# Reshaping a minibinder against a virion structural protein

A tryptophan sits on a loop of the target, a virion structural protein, close to a methionine and a leucine. Nearby lie a strand, acidic side chains and helices bearing tyrosines. What should a 79-residue minibinder offer such a surface? Every structure and binding outcome here comes from computer prediction, with no assay behind it.

The target: MTIPQTALDQWLVDKGIRSAYEVNSGDCENFAMDHQEYIPGSEIIGTDNMLGWDTDYPGHIWLFDGSKHYDSEALEGVVDYLDLPIFKRYINRSSTNDAGNVSL

The starting binder: SEEELKEVLEIIAEILRKLIIRRARKKGKIVKKIDAVIHKYKDFYAANLTVRYEDNSERRFVVIFRLSPEEIKERAKEV

Here is the predicted structure of the unmutated complex.
């Protein structure tokens, strides 16, 4: 599944937004809501600052279909949300090596 | 050490569990189940969360943060 480039292009014109990159400076939730129809069965997912501890927190909202994550800069989706361009720019890719984890 | 890291990850999990339950209660929702995987990467933590409510609705979200083990332990005392 993909979000059509033509849909993004028209949406950018309609909203007066210059680029897919600029969407993620305040319009990411609107993008997700308006393009959810292109990814049937997808849910809106996002980062949540429930811990409330820093201003560097990368707030973002995007679409997830159970396999891939989609936003204005990843119309064909990525398997790992840390590969979304907004997170790659915030979080140096080399720092994504998993040092350990726990499941609940 | 691996044991120390696991201890810190479990502390984070408990903090998140308490906060999720509190937020749901404020919204008049009852949490039925929380599934979480909490990763430590080189410079940050990422928690992937799925919350199921009593009405069988589901919400999925991510928490990303940078804190030292000492800061995490201090936060646990406040939750």

In the starting model, the binder's third strand forms backbone hydrogen bonds from Val62 to the target's Gly46 and Asp48, while its first helix covers the target's Met50 and Leu51. Every swap is made in the binder, and each mutant is built on and compared with the running best, initially this design.

## Swaps at Ala13, Ile34 and Ile64

Do valine in place of Ala13, leucine in place of Ile34 and tryptophan in place of Ile64 gain affinity? No, predicted affinity drops sharply, and no reliable complex emerges. Ile64, on the third strand, rests against the target's Phe87, where tryptophan may be too bulky. The other two lie by the target's Leu104 and could share the blame.

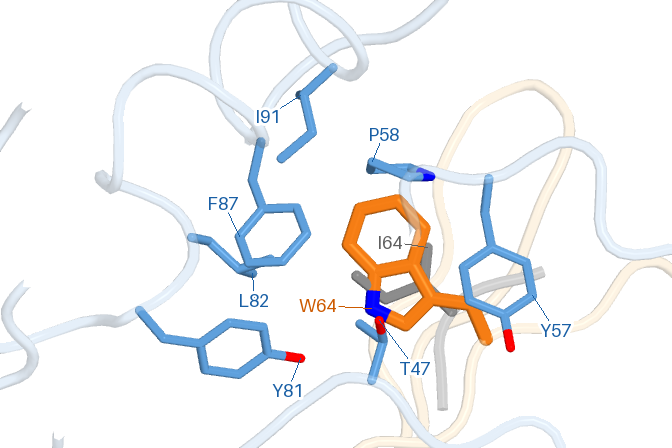
Tryptophan (orange) in place of Ile64 (gray), with the target's Tyr81, Phe87 and Ile91 in blue. Only one of the repeated predictions is pictured each time, with dashes for its possible hydrogen bonds; the text follows the consensus of the predictions, so the two can differ.

## A swap at Tyr41

Would serine in place of Tyr41 be a gain or a loss? A large predicted loss, with no dependable pose. This first-strand tyrosine lies against the target's Leu82 and Thr96, and serine is probably too short to cover them.

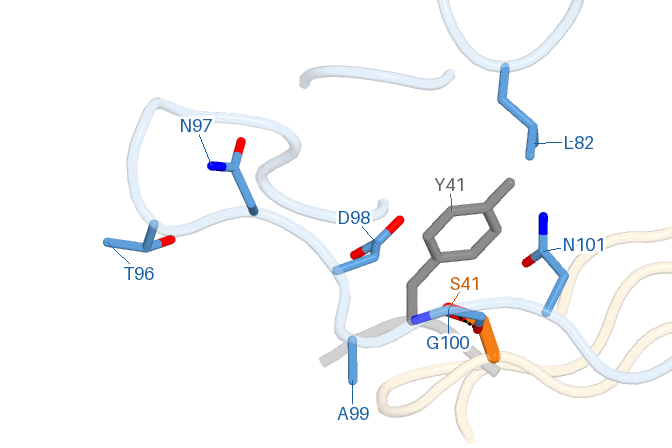
Serine in place of Tyr41, near the target's Leu82 and Thr96.

## Swaps at Leu9, Asp35 and Phe44

What happens with isoleucine in place of Leu9, valine in place of Asp35 and tyrosine in place of Phe44? Predicted affinity falls steeply, and the placement becomes uncertain. Of the three, only Phe44, on the second strand, has firm contacts, with the target's Leu82 and Ile91. A hydroxyl may sit poorly among those hydrocarbons, though it is not tested alone.

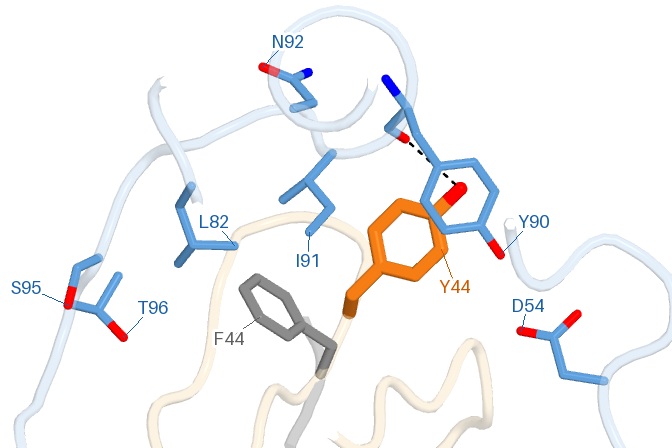
Tyrosine in place of Phe44, near the target's Leu82 and Ile91.

## Swaps at Glu10, Arg17 and Val63

Do tyrosine in place of Glu10, histidine in place of Arg17 and leucine in place of Val63 weaken or strengthen the association? They weaken it in the model. The two helix positions lose only glancing contacts. Leu63 keeps the target's Leu51 and adds Asp48, but the binder's Phe44 leaves the target's Leu82 and its Asn48 loses a hydrogen bond to Tyr81.

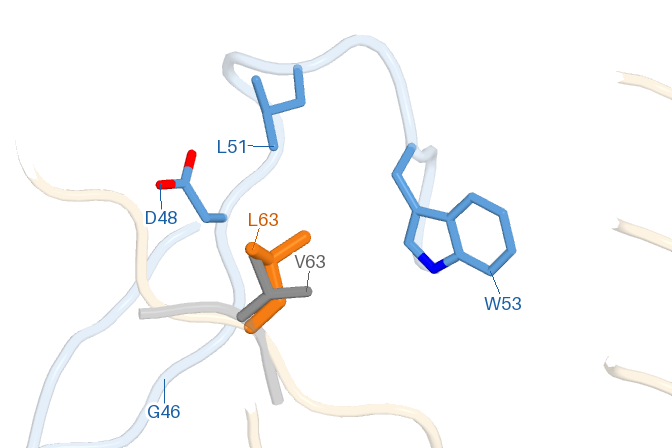
Leucine in place of Val63 by the target's Asp48 and Leu51, with the old binder overlaid on the new pose.

## A swap at Ile38

Does proline in place of Ile38 help or harm? It badly harms predicted binding, leaving no trustworthy pose. Ile38 leans on the target's Val102 from the first strand. Proline lacks a backbone amide hydrogen and may disrupt that strand.

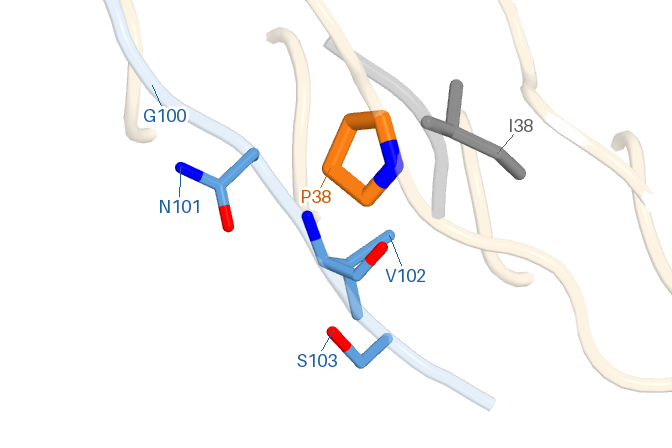
Proline in place of Ile38 by the target's Val102, with the mutant overlaid on the earlier pose.

## Swaps at Asp35, Tyr41 and Arg75

With valine in place of Asp35, serine in place of Tyr41 and tryptophan in place of Arg75, is the binder better, worse or tied? Much worse by prediction, again without a settled pose. Arg75 meets the target's Trp53 from the second helix, but Ser41 is so damaging alone that we learn little about its companions.

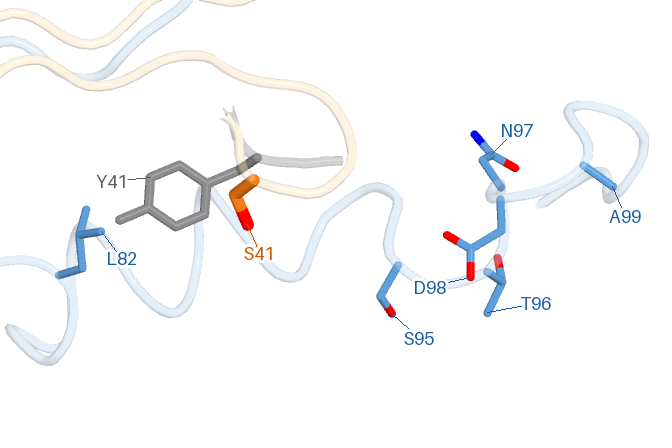
Serine in place of Tyr41, near the target's Leu82, Ser95 and Thr96.

## Swaps at Val63 and Arg66

Do methionine in place of Val63 and phenylalanine in place of Arg66 improve affinity? No, they are predicted to reduce it. Met63 still touches the target's Leu51. Phe66 nestles against the target's Tyr57, Tyr90 and Ile91 but gives up arginine's hydrogen bond to Tyr90, which the extra packing may not repay.

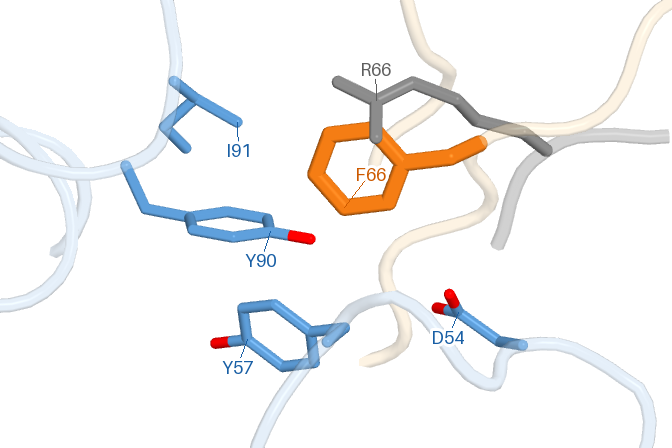
Phenylalanine in place of Arg66, among the target's Tyr57, Tyr90 and Ile91.

## A swap at His39

Would arginine in place of His39 be a gain or a loss? A large predicted gain, and this mutant becomes the running best. The first-strand histidine hydrogen-bonds to the target's Asp98, whereas arginine bonds to and lies against Asn101. The binder's Leu5 also picks up the target's Gly100. A longer, flexible donor may suit this polar stretch better.

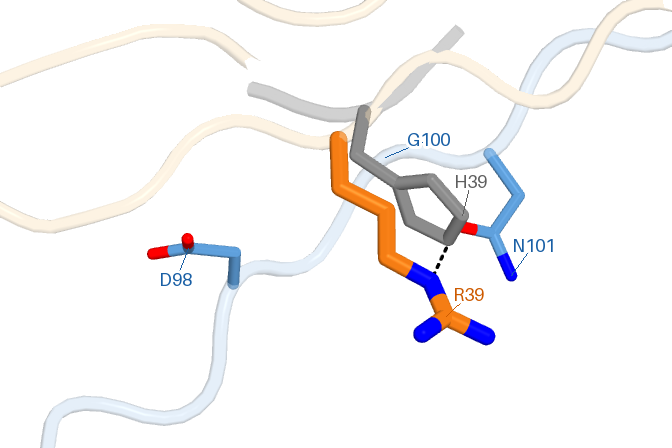
Arginine in place of His39, with the target's Asp98, Gly100 and Asn101.

## Swaps at Ile34, Val37 and Leu67

What do tyrosine in place of Ile34, leucine in place of Val37 and methionine in place of Leu67 do to affinity? It falls a long way in the prediction. Tyr34 reaches the target's Leu104, Leu37 grazes Gly100 and Met67 keeps Trp53, while the binder's Leu5 lets go of Gly100. These modest changes do not explain so large a drop.

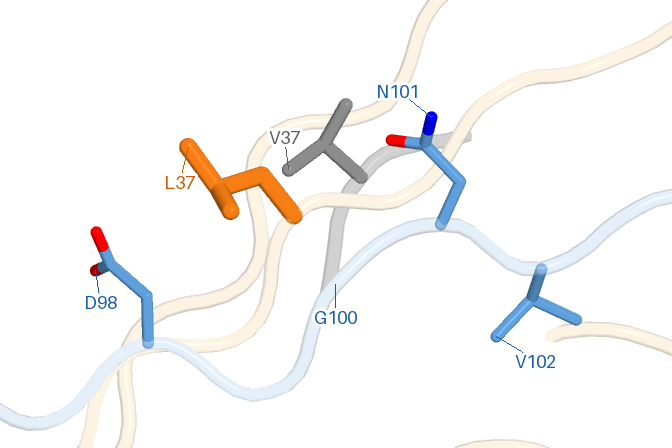
Leucine in place of Val37, near the target's Gly100 and Val102.

## Swaps at Leu19 and Phe44

Do valine in place of Leu19 and valine in place of Phe44 weaken or strengthen the association? They strengthen it in the model, and both are kept. Val19, on the first helix, holds the target's Met50 but releases Leu51, and Val44 trades Leu82 for Tyr90 while retaining Ile91. The binder shifts, and its Arg39 now forms a salt bridge with the target's Asp80. Smaller side chains may permit this reseating, though neither earns the credit alone.

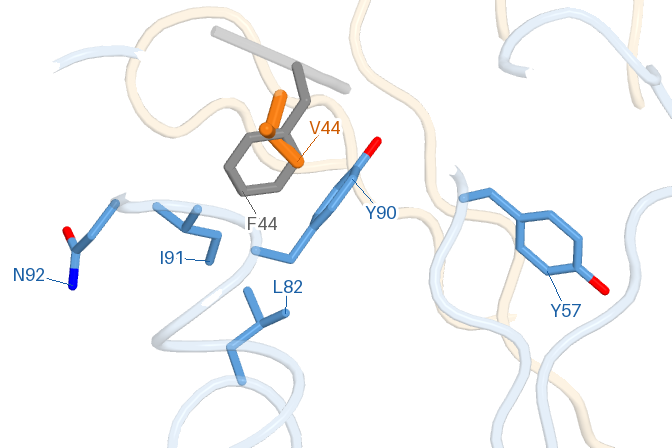
Valine in place of Phe44, with the target's Leu82, Tyr90 and Ile91.

## Swaps at Ile20, Tyr41 and Glu58

Do serine in place of Ile20, glutamate in place of Tyr41 and arginine in place of Glu58 help or harm? They help predicted binding, and all three join the running best. Ser20 only brushes the target's Met50, which isoleucine covered. Glu41 preserves tyrosine's contacts with the target's Leu82 and Ile91, presumably through its carbon stem. Arg58, on the third strand, gains a salt bridge to the target's Glu43, a plausible but unisolated source of the improvement.

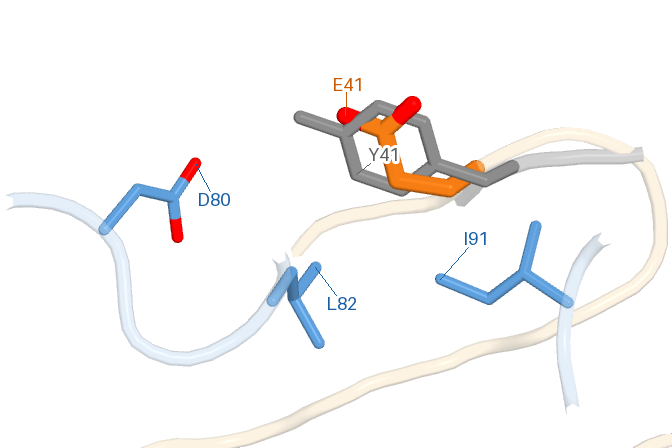
Glutamate in place of Tyr41, with the target's Asp80, Leu82 and Ile91.

## A swap at Glu41

Is glycine in place of Glu41 better, worse or a tie? Far worse, the prediction says. Contact with the target's Leu82 and Ile91 vanishes, the binder moves, and its Lys42 loses the target's Ile91 and Asn92. Taken with serine's result, this suggests that the position needs reach, which tyrosine and glutamate both supply.

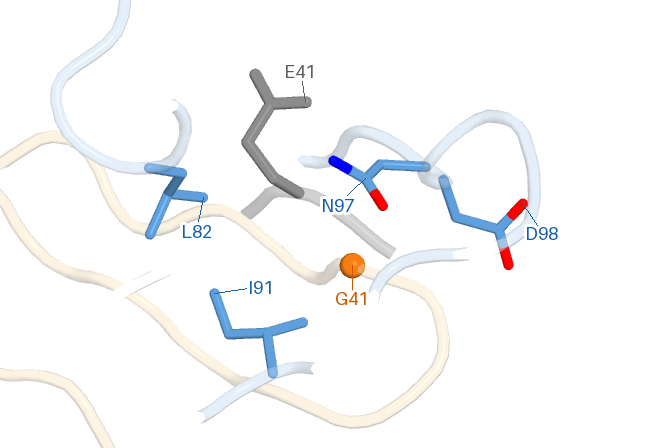
Glycine in place of Glu41, near the target's Leu82 and Ile91.

## A swap at Arg23

Does glutamate in place of Arg23 gain affinity? No, predicted affinity is essentially unchanged, so arginine stays. This first-helix position loses its salt bridge to the target's Asp48 and its contact with Met50. Perhaps the binder's Arg59, also paired with Asp48, suffices.

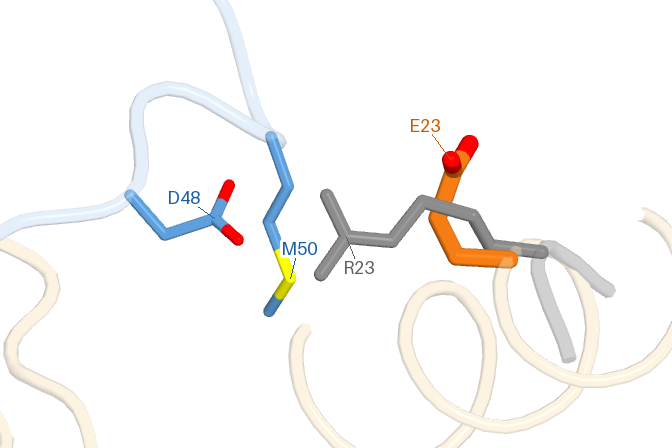
Glutamate in place of Arg23, near the target's Asp48 and Met50.

## A swap at Arg59

Would asparagine in place of Arg59 be a gain or a loss? Neither, by prediction, and the running best stands. This third-strand salt bridge to the target's Asp48 disappears, with the binder's Arg23 still present. Either arginine seems dispensable alone, but removing both is untested.

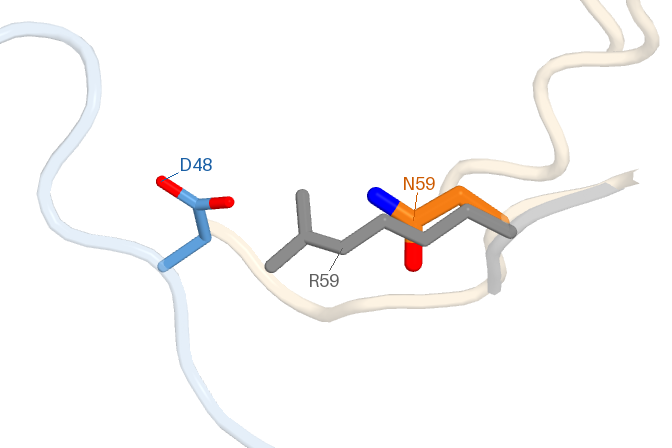
Asparagine in place of Arg59, near the target's Asp48.

## Swaps at Ala47, Arg60 and Val63

What happens with isoleucine in place of Ala47, phenylalanine in place of Arg60 and tyrosine in place of Val63? Predicted affinity plunges. Position 47 still just skims the target's Tyr81. Phe60 touches the target's Glu43 but cannot form arginine's salt bridge, and it loses Ile45 and Phe64. Tyr63 abandons the target's Met50 and Leu51 for Asp48, and the binder's Leu16 leaves that hydrophobic pair too. Either disruption could matter.

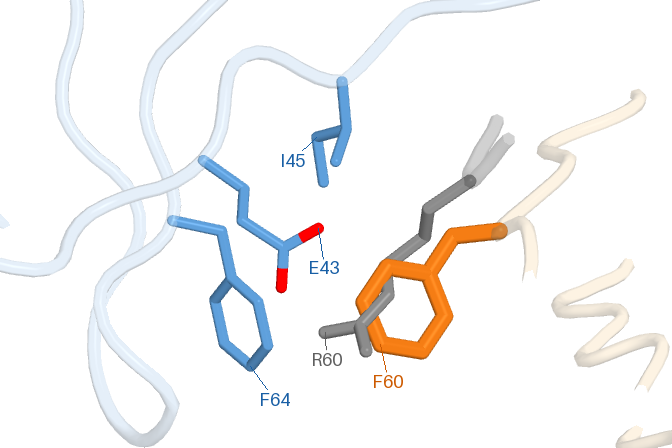
Phenylalanine in place of Arg60, with the target's Glu43, Ile45 and Phe64.

## A swap at Phe65

Does isoleucine in place of Phe65 weaken or strengthen the association? It weakens it in the model. Isoleucine keeps the target's Trp53 but exchanges Asp54 for Leu51, and the binder's Arg66 loses backbone hydrogen bonds to the target's Asp54 and Tyr90. The flat ring probably helps seat this end of the third strand.

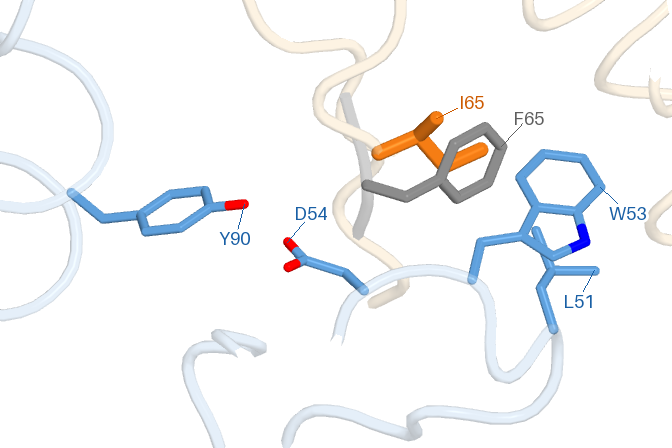
Isoleucine in place of Phe65, with the target's Leu51, Trp53 and Asp54.

## What this target wants

The overall best carries Val19, Ser20, Arg39, Glu41, Val44 and Arg58. It is predicted to bind far better than the start, with a confidently modelled interface.

Its sequence: SEEELKEVLEIIAEILRKVSIRRARKKGKIVKKIDAVIRKEKDVYAANLTVRYEDNSRRRFVVIFRLSPEEIKERAKEV

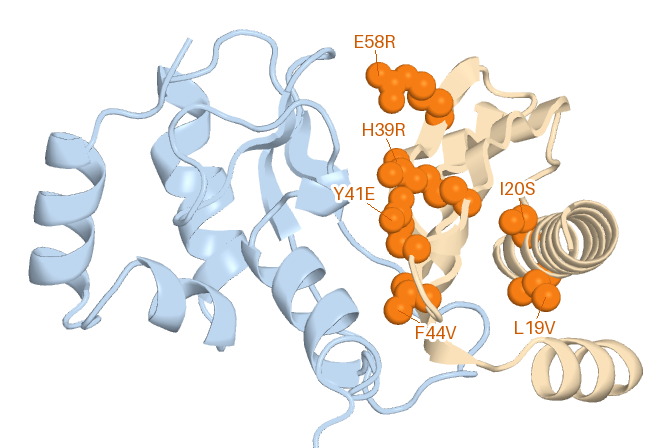
The final complex, with the target pale blue, the binder pale orange and the changed side chains as orange spheres.

The predictions favor a third strand paired with the target through Val62, with hydrophobic side chains at binder positions 16, 19 and 63 over the target's Met50 and Leu51. They favor Phe65 against the target's Trp53, supported by Ile15, Leu67, Ile72 and Arg75. Toward the target's Leu82, Tyr90 and Ile91, they favor a side chain with reach at 41, tolerate a compact valine at 44 and retain Ile64 and a hydrogen-bonding Arg66. Arginines at 39, 58 and 60 complement the target's Asp80 and Glu43, whereas either bridge to Asp48 appears optional.

The predictions argue against serine or glycine at 41, proline at 38 and isoleucine at 65. Larger residues at 63 and aromatics at 60, 64 or 66 also warrant caution, though each appears only alongside other swaps.